The target is a phosphoesterase from Oscillospiraceae.

Target sequence: MTPATVAGLAALAGLDMIAICDHNTAGNVRAVQQAASILAPGLLVLPGIELTCAEELHMVCLFPTAEAAEAAGAEIYAALPPIKNREEIFGAQLLMDAEDNETGRLEKLLSNATSISIDDAPAFVAQYGGFCYPAHIDRDSMSVLAALGEVPDYLGFQTVEVAEPEKFFFQGKNAAYTERYHILTCSDAHRPEALLPDASRALHLPECSFEALKATLTTPKT

Starting binder sequence: MEVKAIFRVSTYPDGEREPILTRKKLAEFLEMIENGEVKLKSLEIEPTEDGESARVKFERVRN

In silico complex, binder last:
Amino acid sequence: MTPATVAGLAALAGLDMIAICDHNTAGNVRAVQQAASILAPGLLVLPGIELTCAEELHMVCLFPTAEAAEAAGAEIYAALPPIKNREEIFGAQLLMDAEDNETGRLEKLLSNATSISIDDAPAFVAQYGGFCYPAHIDRDSMSVLAALGEVPDYLGFQTVEVAEPEKFFFQGKNAAYTERYHILTCSDAHRPEALLPDASRALHLPECSFEALKATLTTPKT
Amino acid sequence: MEVKAIFRVSTYPDGEREPILTRKKLAEFLEMIENGEVKLKSLEIEPTEDGESARVKFERVRN
Repeated sequence: MTPATVAGLAALAGLDMIAICDHNTAGNVRAVQQAASILAPGLLVLPGIELTCAEELHMVCLFPTAEAAEAAGAEIYAALPPIKNREEIFGAQLLMDAEDNETGRLEKLLSNATSISIDDAPAFVAQYGGFCYPAHIDRDSMSVLAALGEVPDYLGFQTVEVAEPEKFFFQGKNAAYTERYHILTCSDAHRPEALLPDASRALHLPECSFEALKATLTTPKT
Repeated sequence: MEVKAIFRVSTYPDGEREPILTRKKLAEFLEMIENGEVKLKSLEIEPTEDGESARVKFERVRN
């Protein structure tokens, strides 16, 4: 999805908040924010990155500003292996402006594991004023449960994402996660049809802001 | 207050791809897989009718 398309569809859906989380880059975050300033002026566009840790698991990383996300994203991009994209095979990795014009292309194949360990990820993200949480823990690949068999307690996670909560919690299975963690069940939107009102999730926050979200999702549930 | 949110939104496509690759590009792709540079969840290859290319349906390990 292009920056102007994302902003326009989010406006039509009446969304209050979205997070832009491309694999291992923040390169299009600012373009979406700029497009939303015109097309969706009430929309909060959070800067984010979906980090692939060295253990082959995904971490959702959120930042207070595009500048913070871009700085973190530069280190993440440097931590990617020197494997070039093949556009005829994988498609182009476009950098875009707020009007959906191409401004560049990312050379490294983005969907690879970085050298950044999950053990280092919380401190790394916190260095940029951000926070992170394990993505889609219920999936059979690229999740903390698939890679490690558990959510590591020593890293202080207070939130986890569950992709399919009806299946994951079916008949009381995995109920301990709801007692231990804040559970995010927000959609992972890669296509226009995923930006519909029915795909949205209701968050209960003191206000619609990065700092309120961070405080809510990093406060122990107990 | 209630906040209507979608986490996460991606500006890049994901999921299954089905490019038509020349013999040379297919060999390049297979070499990347053999070298461990790309990991796939699924791979299907069907030669085109002219035999000069192949329809390559694949999905990378879940992203």

All structures and binding effects described here are predicted by computer, not measured at the bench.

## Candidate 1

Binder Leu21 rests against target Glu88 and Ile89, and binder Arg60 against Phe90, Leu109 and Ser111. Is the L21Y, R60Y variant predicted to out-bind the starting design?

Result: No, it falls far short. Tyr21 trades its packing for a hydrogen bond to the target's Glu88 backbone, and Tyr60 keeps only Phe90. Stiff rings may fit these surfaces poorly. The starting binder remains the working design.

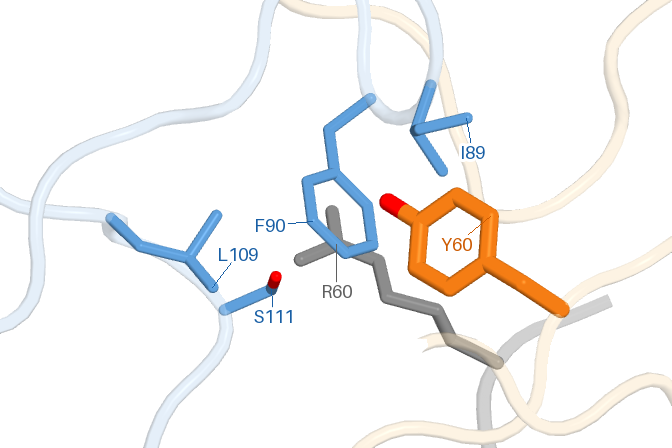
R60Y near target Phe90, Leu109 and Ser111, with the old side chain gray, the new one orange and target residues blue. Only one of the repeated predictions is pictured each time, with dashes for its possible hydrogen bonds; the text counts only contacts that most of the models share.

## Candidate 2

Binder Val9, in a loop, contacts target Val6, Ile18 and Ile20. Binder Arg62 hydrogen-bonds to target Ser141 and forms a salt bridge with Asp188. Are V9I and R62N likely to make the binder stickier?

Result: Yes, likely stickier. Ile9 also reaches target Leu195, plausibly filling the hydrophobic pocket better. Asn62 hydrogen-bonds to target His58 and Ser111 and touches Met142. Either mutation could drive the gain, and both enter the working design.

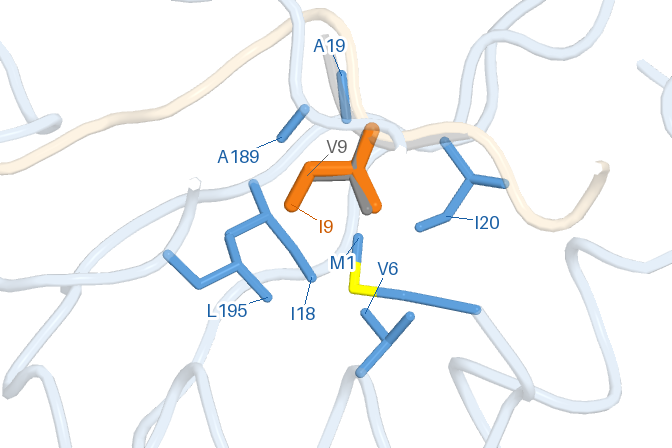
V9I among target Val6, Ile18, Ile20 and Leu195.

## Candidate 3

Binder Glu2 only grazes the target. Binder Ser10 hydrogen-bonds to target Asp22 and His190, and Thr11 to Asp22 and Asn28. What is the expected affinity change for E2K, S10D and T11D?

Result: A decrease. Lys2 meets target Ala202, but both new aspartates lose the hydroxyl hydrogen bonds and sit near target Asp22, with Asp10 also near Glu50. Charge repulsion is a likely cause.

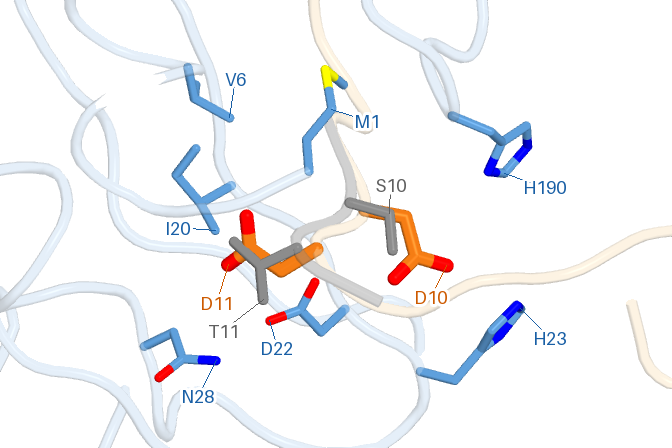
S10D and T11D near target Asp22, Asn28 and His190.

## Candidate 4

Binder Lys24 has no lasting target contact. Binder Arg60 lies along target Phe90, Leu109 and Ser111 and hydrogen-bonds to Ser111 and Asn112, while Asn62 bonds to His58 and Ser111. Do K24E, R60K and N62R make a better predicted binder?

Result: No, a worse one. Glu24 stays clear of the target, Lys60 loses Leu109 and Asn112, and Arg62 ends up beside target Arg139. Thinner contact and neighboring positive charges may both hurt.

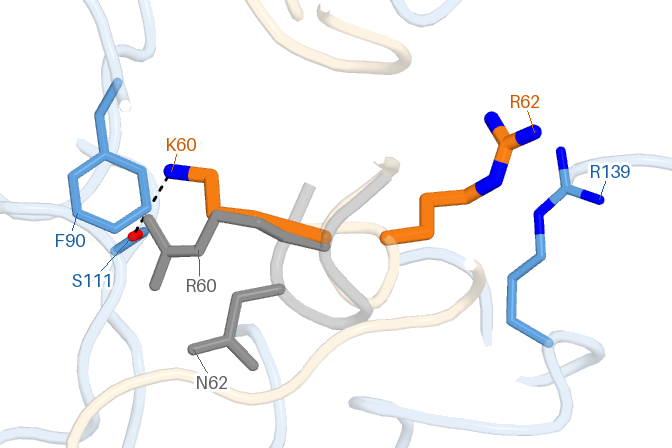
R60K and N62R near target Phe90, Ser111 and Arg139, with the old binder overlaid on the new pose.

## Candidate 5

Binder Arg8 forms salt bridges with target Glu50, Glu161 and Asp188. Binder Lys25, on the helix, brushes Glu88 and Ile89. Can I order R8E with K25Y and expect to keep binding?

Result: No, binding likely drops sharply. No reliable bound structure emerges. A glutamate among three target acids would probably be repelled, though Tyr25 may contribute.

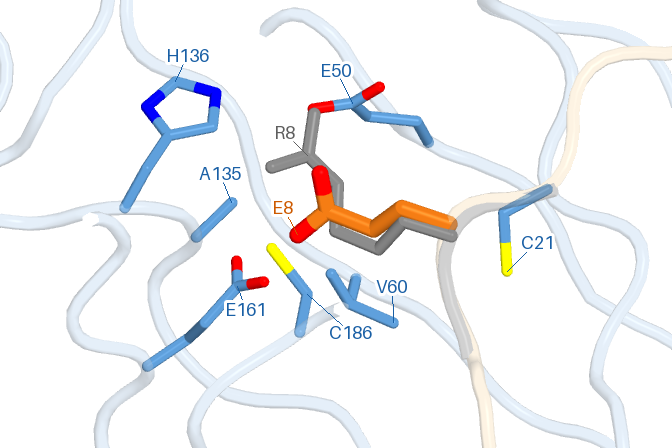
R8E near target Glu50, Val60 and Glu161.

## Candidate 6

Binder Arg8 occupies that acidic pocket, Phe58 leans on target Ile89 and Phe90, and Asn62 bonds to His58 and Ser111. Is the R8M, F58N, N62H variant predicted to out-bind the working design?

Result: No, it falls short. Met8 lies uncharged against target Glu50 and Asp188, and Asn58 loses contact. Binder His62 adds hydrogen bonds to target Glu56 and Asn112. These may not offset a greasy chain among acids and the missing aromatic ring.

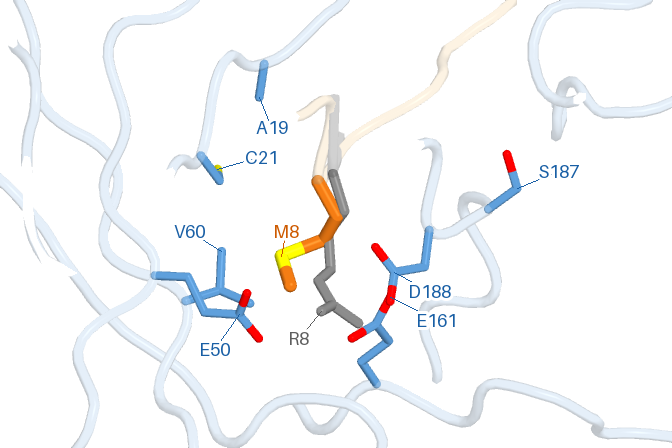
R8M near target Cys21, Glu50, Val60 and Asp188.

## Candidate 7

Binder Ile9 fills its hydrophobic pocket, Tyr12 contacts target Asp22, Gln93, Leu94 and Leu110, and Glu44 has no steady partner. Are I9V, Y12N and E44D likely to make the binder stickier?

Result: No, likely less sticky. Val9 no longer reaches target Leu195, Asn12 keeps only Asp22, and Asp44 remains unpaired. Reduced nonpolar contact is a reasonable explanation.

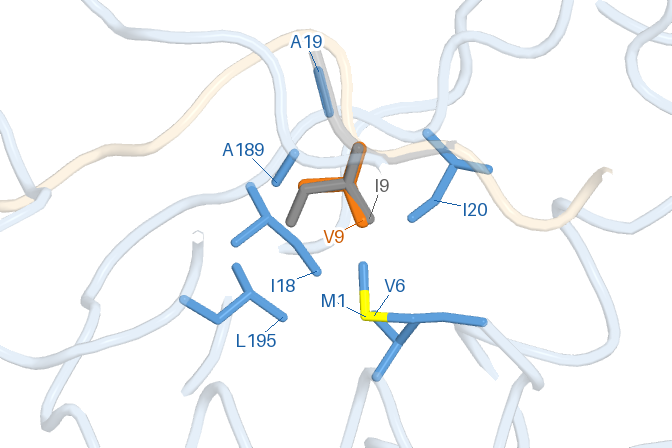
I9V among target Val6, Ile18, Ile20 and Leu195.

## Candidate 8

Binder Leu21 sits against target Ile89, and binder Val61 skims Ser141 and Met142. What is the expected affinity change for L21K with V61E?

Result: A large decrease. The model cannot place this binder with confidence. Both mutations put charges beside nonpolar target side chains, which may be costly, but no contacts are available to confirm it.

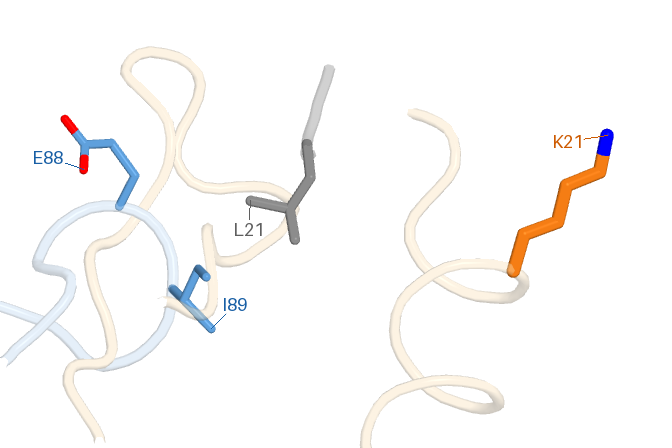
L21K beside target Glu88 and Ile89, with the variant overlaid on the earlier design's pose.

## Candidate 9

Binder Val3, in the first strand, contacts target Met17, Leu205 and Cys208. Binder Asp14 hydrogen-bonds to His190, and Phe29 covers Ile89 and Phe90. Do V3L, D14A and F29S make a better predicted binder?

Result: No, a much worse one. Its position on the target is uncertain. Removing the Phe29 ring could weaken both the interface and the binder's fold, although the three effects cannot be separated.

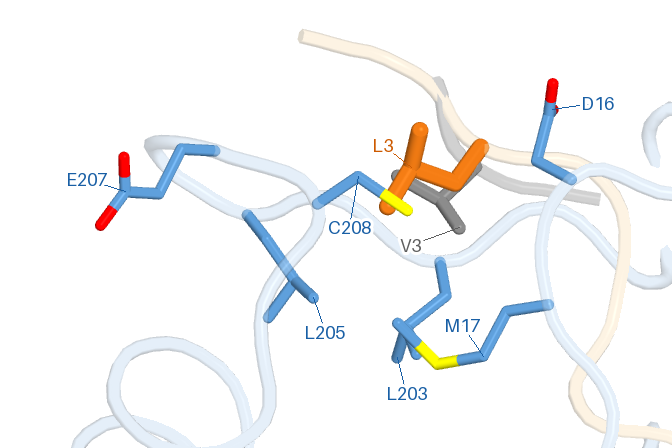
V3L near target Met17, Leu205 and Cys208.

## Candidate 10

Binder Ala5 tucks against target Met17 and Leu203, Ser10 bonds to Asp22 and His190, and Phe58 contacts Ile89 and Phe90. Can I order A5Q, S10T and F58D and expect to keep binding?

Result: No, binding likely drops steeply. Gln5 hardly engages the target and loses its backbone bond to Arg201. Thr10 loses Asp22, and Asp58 has no steady contact. Polar replacements at two hydrophobic sites probably account for part of the drop.

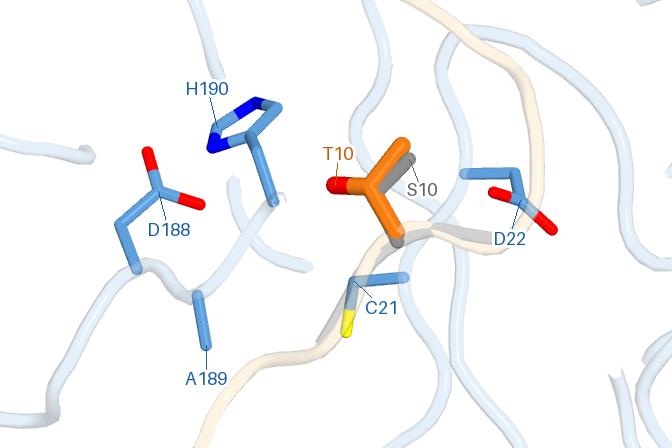
S10T near target Asp22, Ala189 and His190.

## Candidate 11

Binder Arg8 pairs with the three target acids, Arg17 bonds to the Ile89 backbone and touches Phe90, and Glu37 touches Ile83. Is the R8L, R17W, E37F variant predicted to out-bind the working design?

Result: No, it falls far short. Trp17 and Phe37 keep the old contacts, while Leu8 presses against target Cys21, Glu50 and Val60. Covering an acid with a hydrophobic side chain may be costly, but the contacts only partly explain so large a loss.

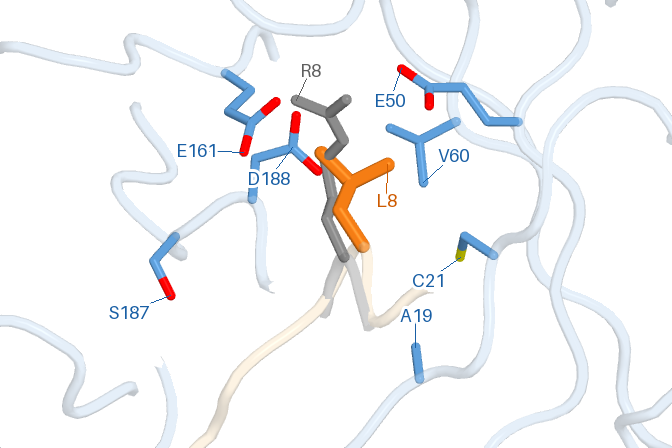
R8L near target Cys21, Glu50 and Val60.

## Candidate 12

Binder Ile9 contacts target Val6, Ile18, Ile20 and Leu195. Binder Ser10 bonds to Asp22 and His190, and Pro19 grazes Glu88 and Ile89. Are I9M, S10R and P19Y likely to make the binder stickier?

Result: No, likely far less sticky. Arg10 gains a salt bridge with target Glu50, and Tyr19 a bond to the Gly91 backbone. However, Met9 loses Ile20, Arg10 loses its old partners, and binder Arg17 lets go of Ile89 and Phe90. The larger side chains may distort the loop.

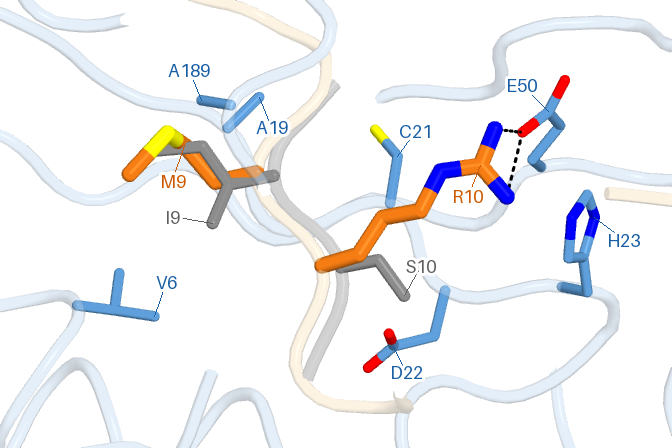
I9M and S10R near target Val6, Asp22, His23 and Glu50.

## Candidate 13

Binder Arg8 and Ile9 occupy the target's acidic and hydrophobic pockets, respectively, while Pro13 makes no lasting contact. What is the expected affinity change for R8G, I9L and P13V?

Result: A large decrease. No dependable pose is found, so contacts offer no explanation. Leucine may fit poorly, or adding glycine while removing proline may loosen the loop too much.

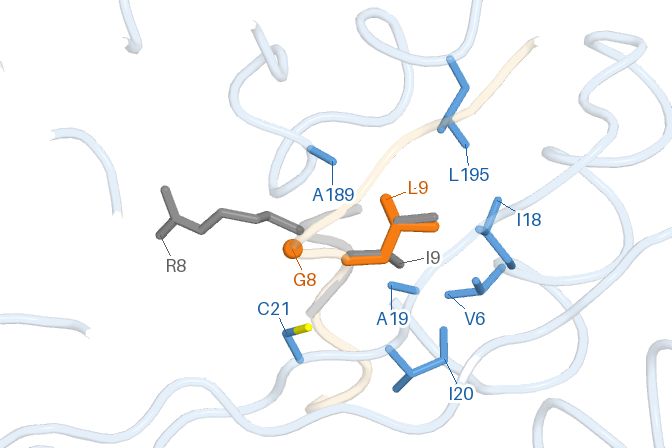
R8G and I9L near target Ile18, Ile20, Cys21 and Leu195.

## Candidate 14

Binder Val3 contacts target Met17, Leu205 and Cys208, and Asn62 bonds to His58 and Ser111. Do V3L and N62I make a better predicted binder?

Result: No, a worse one. Leu3 exchanges target Met17 for Asp16 and Leu203, and Ile62 loses the Ser111 hydrogen bond and the Met142 contact. Valine may suit the strand better, and isoleucine's side chain cannot hydrogen-bond.

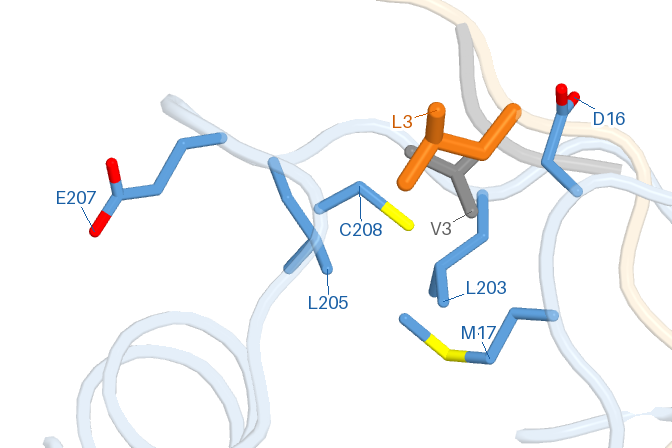
V3L near target Asp16, Met17, Leu203 and Leu205.

## Candidate 15

Binder Arg8 holds its three salt bridges, Tyr12 contacts target Asp22, Gln93, Leu94 and Leu110, and Lys25 brushes Glu88 and Ile89. Can I order R8G, Y12M and K25E and expect to keep binding?

Result: Yes, binding is predicted to improve, and all three join the working design. Gly8 keeps only the backbone bond to target Ala189, Met12 contacts Asp22, Gln93 and Leu110, and Glu25 touches Glu88 despite their like charges. Binder Ile9 gains contact with target Ala189, and Pro13 with Gly91 and Ala92.

The loop may settle better without burying a large side chain among acids. No single mutation can be credited, but Arg8's salt bridges appear dispensable, and R8G alone is unlikely to explain candidate 13.

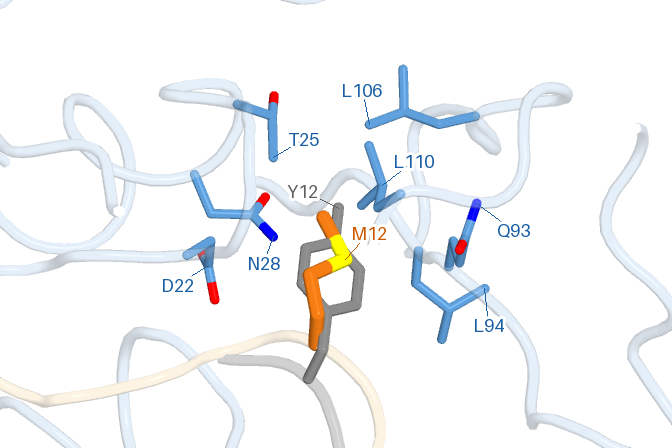
Y12M near target Asp22, Gln93, Leu94 and Leu110.

## Candidate 16

Binder Ile9 now contacts target Val6, Ile18, Ile20, Ala189 and Leu195. Binder Arg17 bonds to the Ile89 backbone, and both it and Val38 touch Phe90. Is the I9L, R17M, V38I variant predicted to out-bind the working design?

Result: No, it falls far short. Leu9 loses target Val6, Met17 loses the hydrogen bond, and Ile38 keeps Phe90. With candidate 13, this suggests that side-chain shape matters at position 9, though leucine is never tested alone.

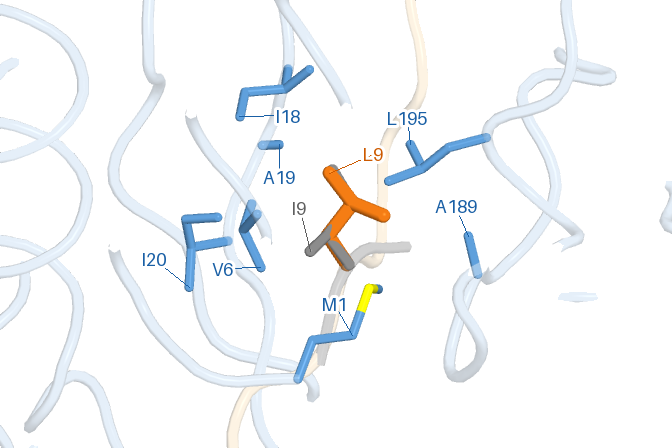
I9L among target Val6, Ile18, Ile20 and Leu195.

## Candidate 17

Binder Phe7 sits in a broad pocket that includes target Met17, Ala19, Leu46, Leu62, Cys186 and Leu203. Binder Leu21 touches Glu88 and Ile89. Are F7V and L21I likely to make the binder stickier?

Result: No, likely about unchanged, so the working design stays. Val7 keeps only target Ala19 and Cys186, and Ile21 keeps Ile89. The contacts do not explain why so much lost packing costs so little.

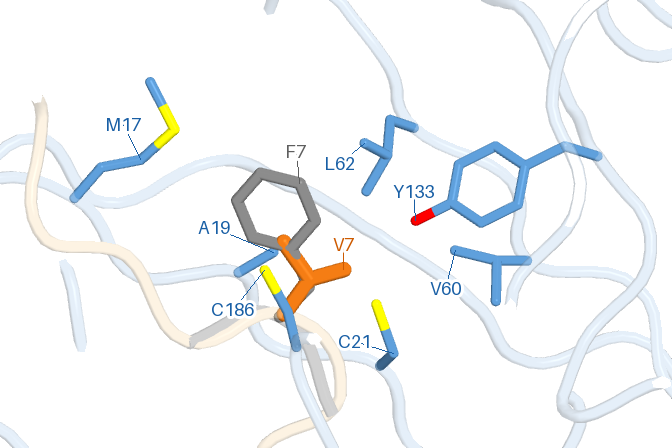
F7V near target Met17, Ala19, Leu62 and Cys186.

## What the predictions favor

The best design is candidate 15, which carries R8G, V9I, Y12M, K25E and R62N and is predicted to bind far better than the start.

Final sequence: MEVKAIFGISTMPDGEREPILTRKELAEFLEMIENGEVKLKSLEIEPTEDGESARVKFERVNN

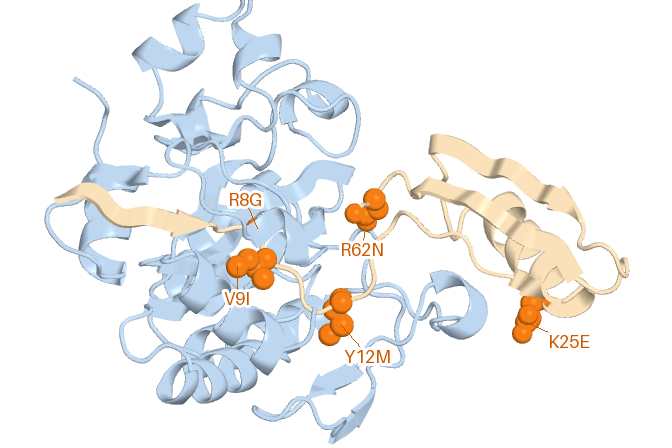
The final complex, with the target pale blue, the binder pale orange and side chains that differ from the start as orange spheres.

Because mutations come in groups, preferences at single positions are inferences. The binder's first strand and following loop carry much of the interface through backbone hydrogen bonds. Here the predictions favor compact Val3 and Ala5, isoleucine at 9, hydroxyls at 10 and 11 facing target Asp22, and a sizable residue such as methionine at 12. Position 7 appears to accept phenylalanine or valine. Position 8 can be arginine or glycine, but avoid acidic or bulky hydrophobic side chains there, and acids at 10 and 11.

Around target Ile89 and Phe90, the predictions favor binder Arg17, leucine or isoleucine at 21, and phenylalanine at 29 and 58. Avoid polar replacements for those hydrophobic residues. Near target Ser111, they favor long Arg60 and small, neutral, polar Asn62.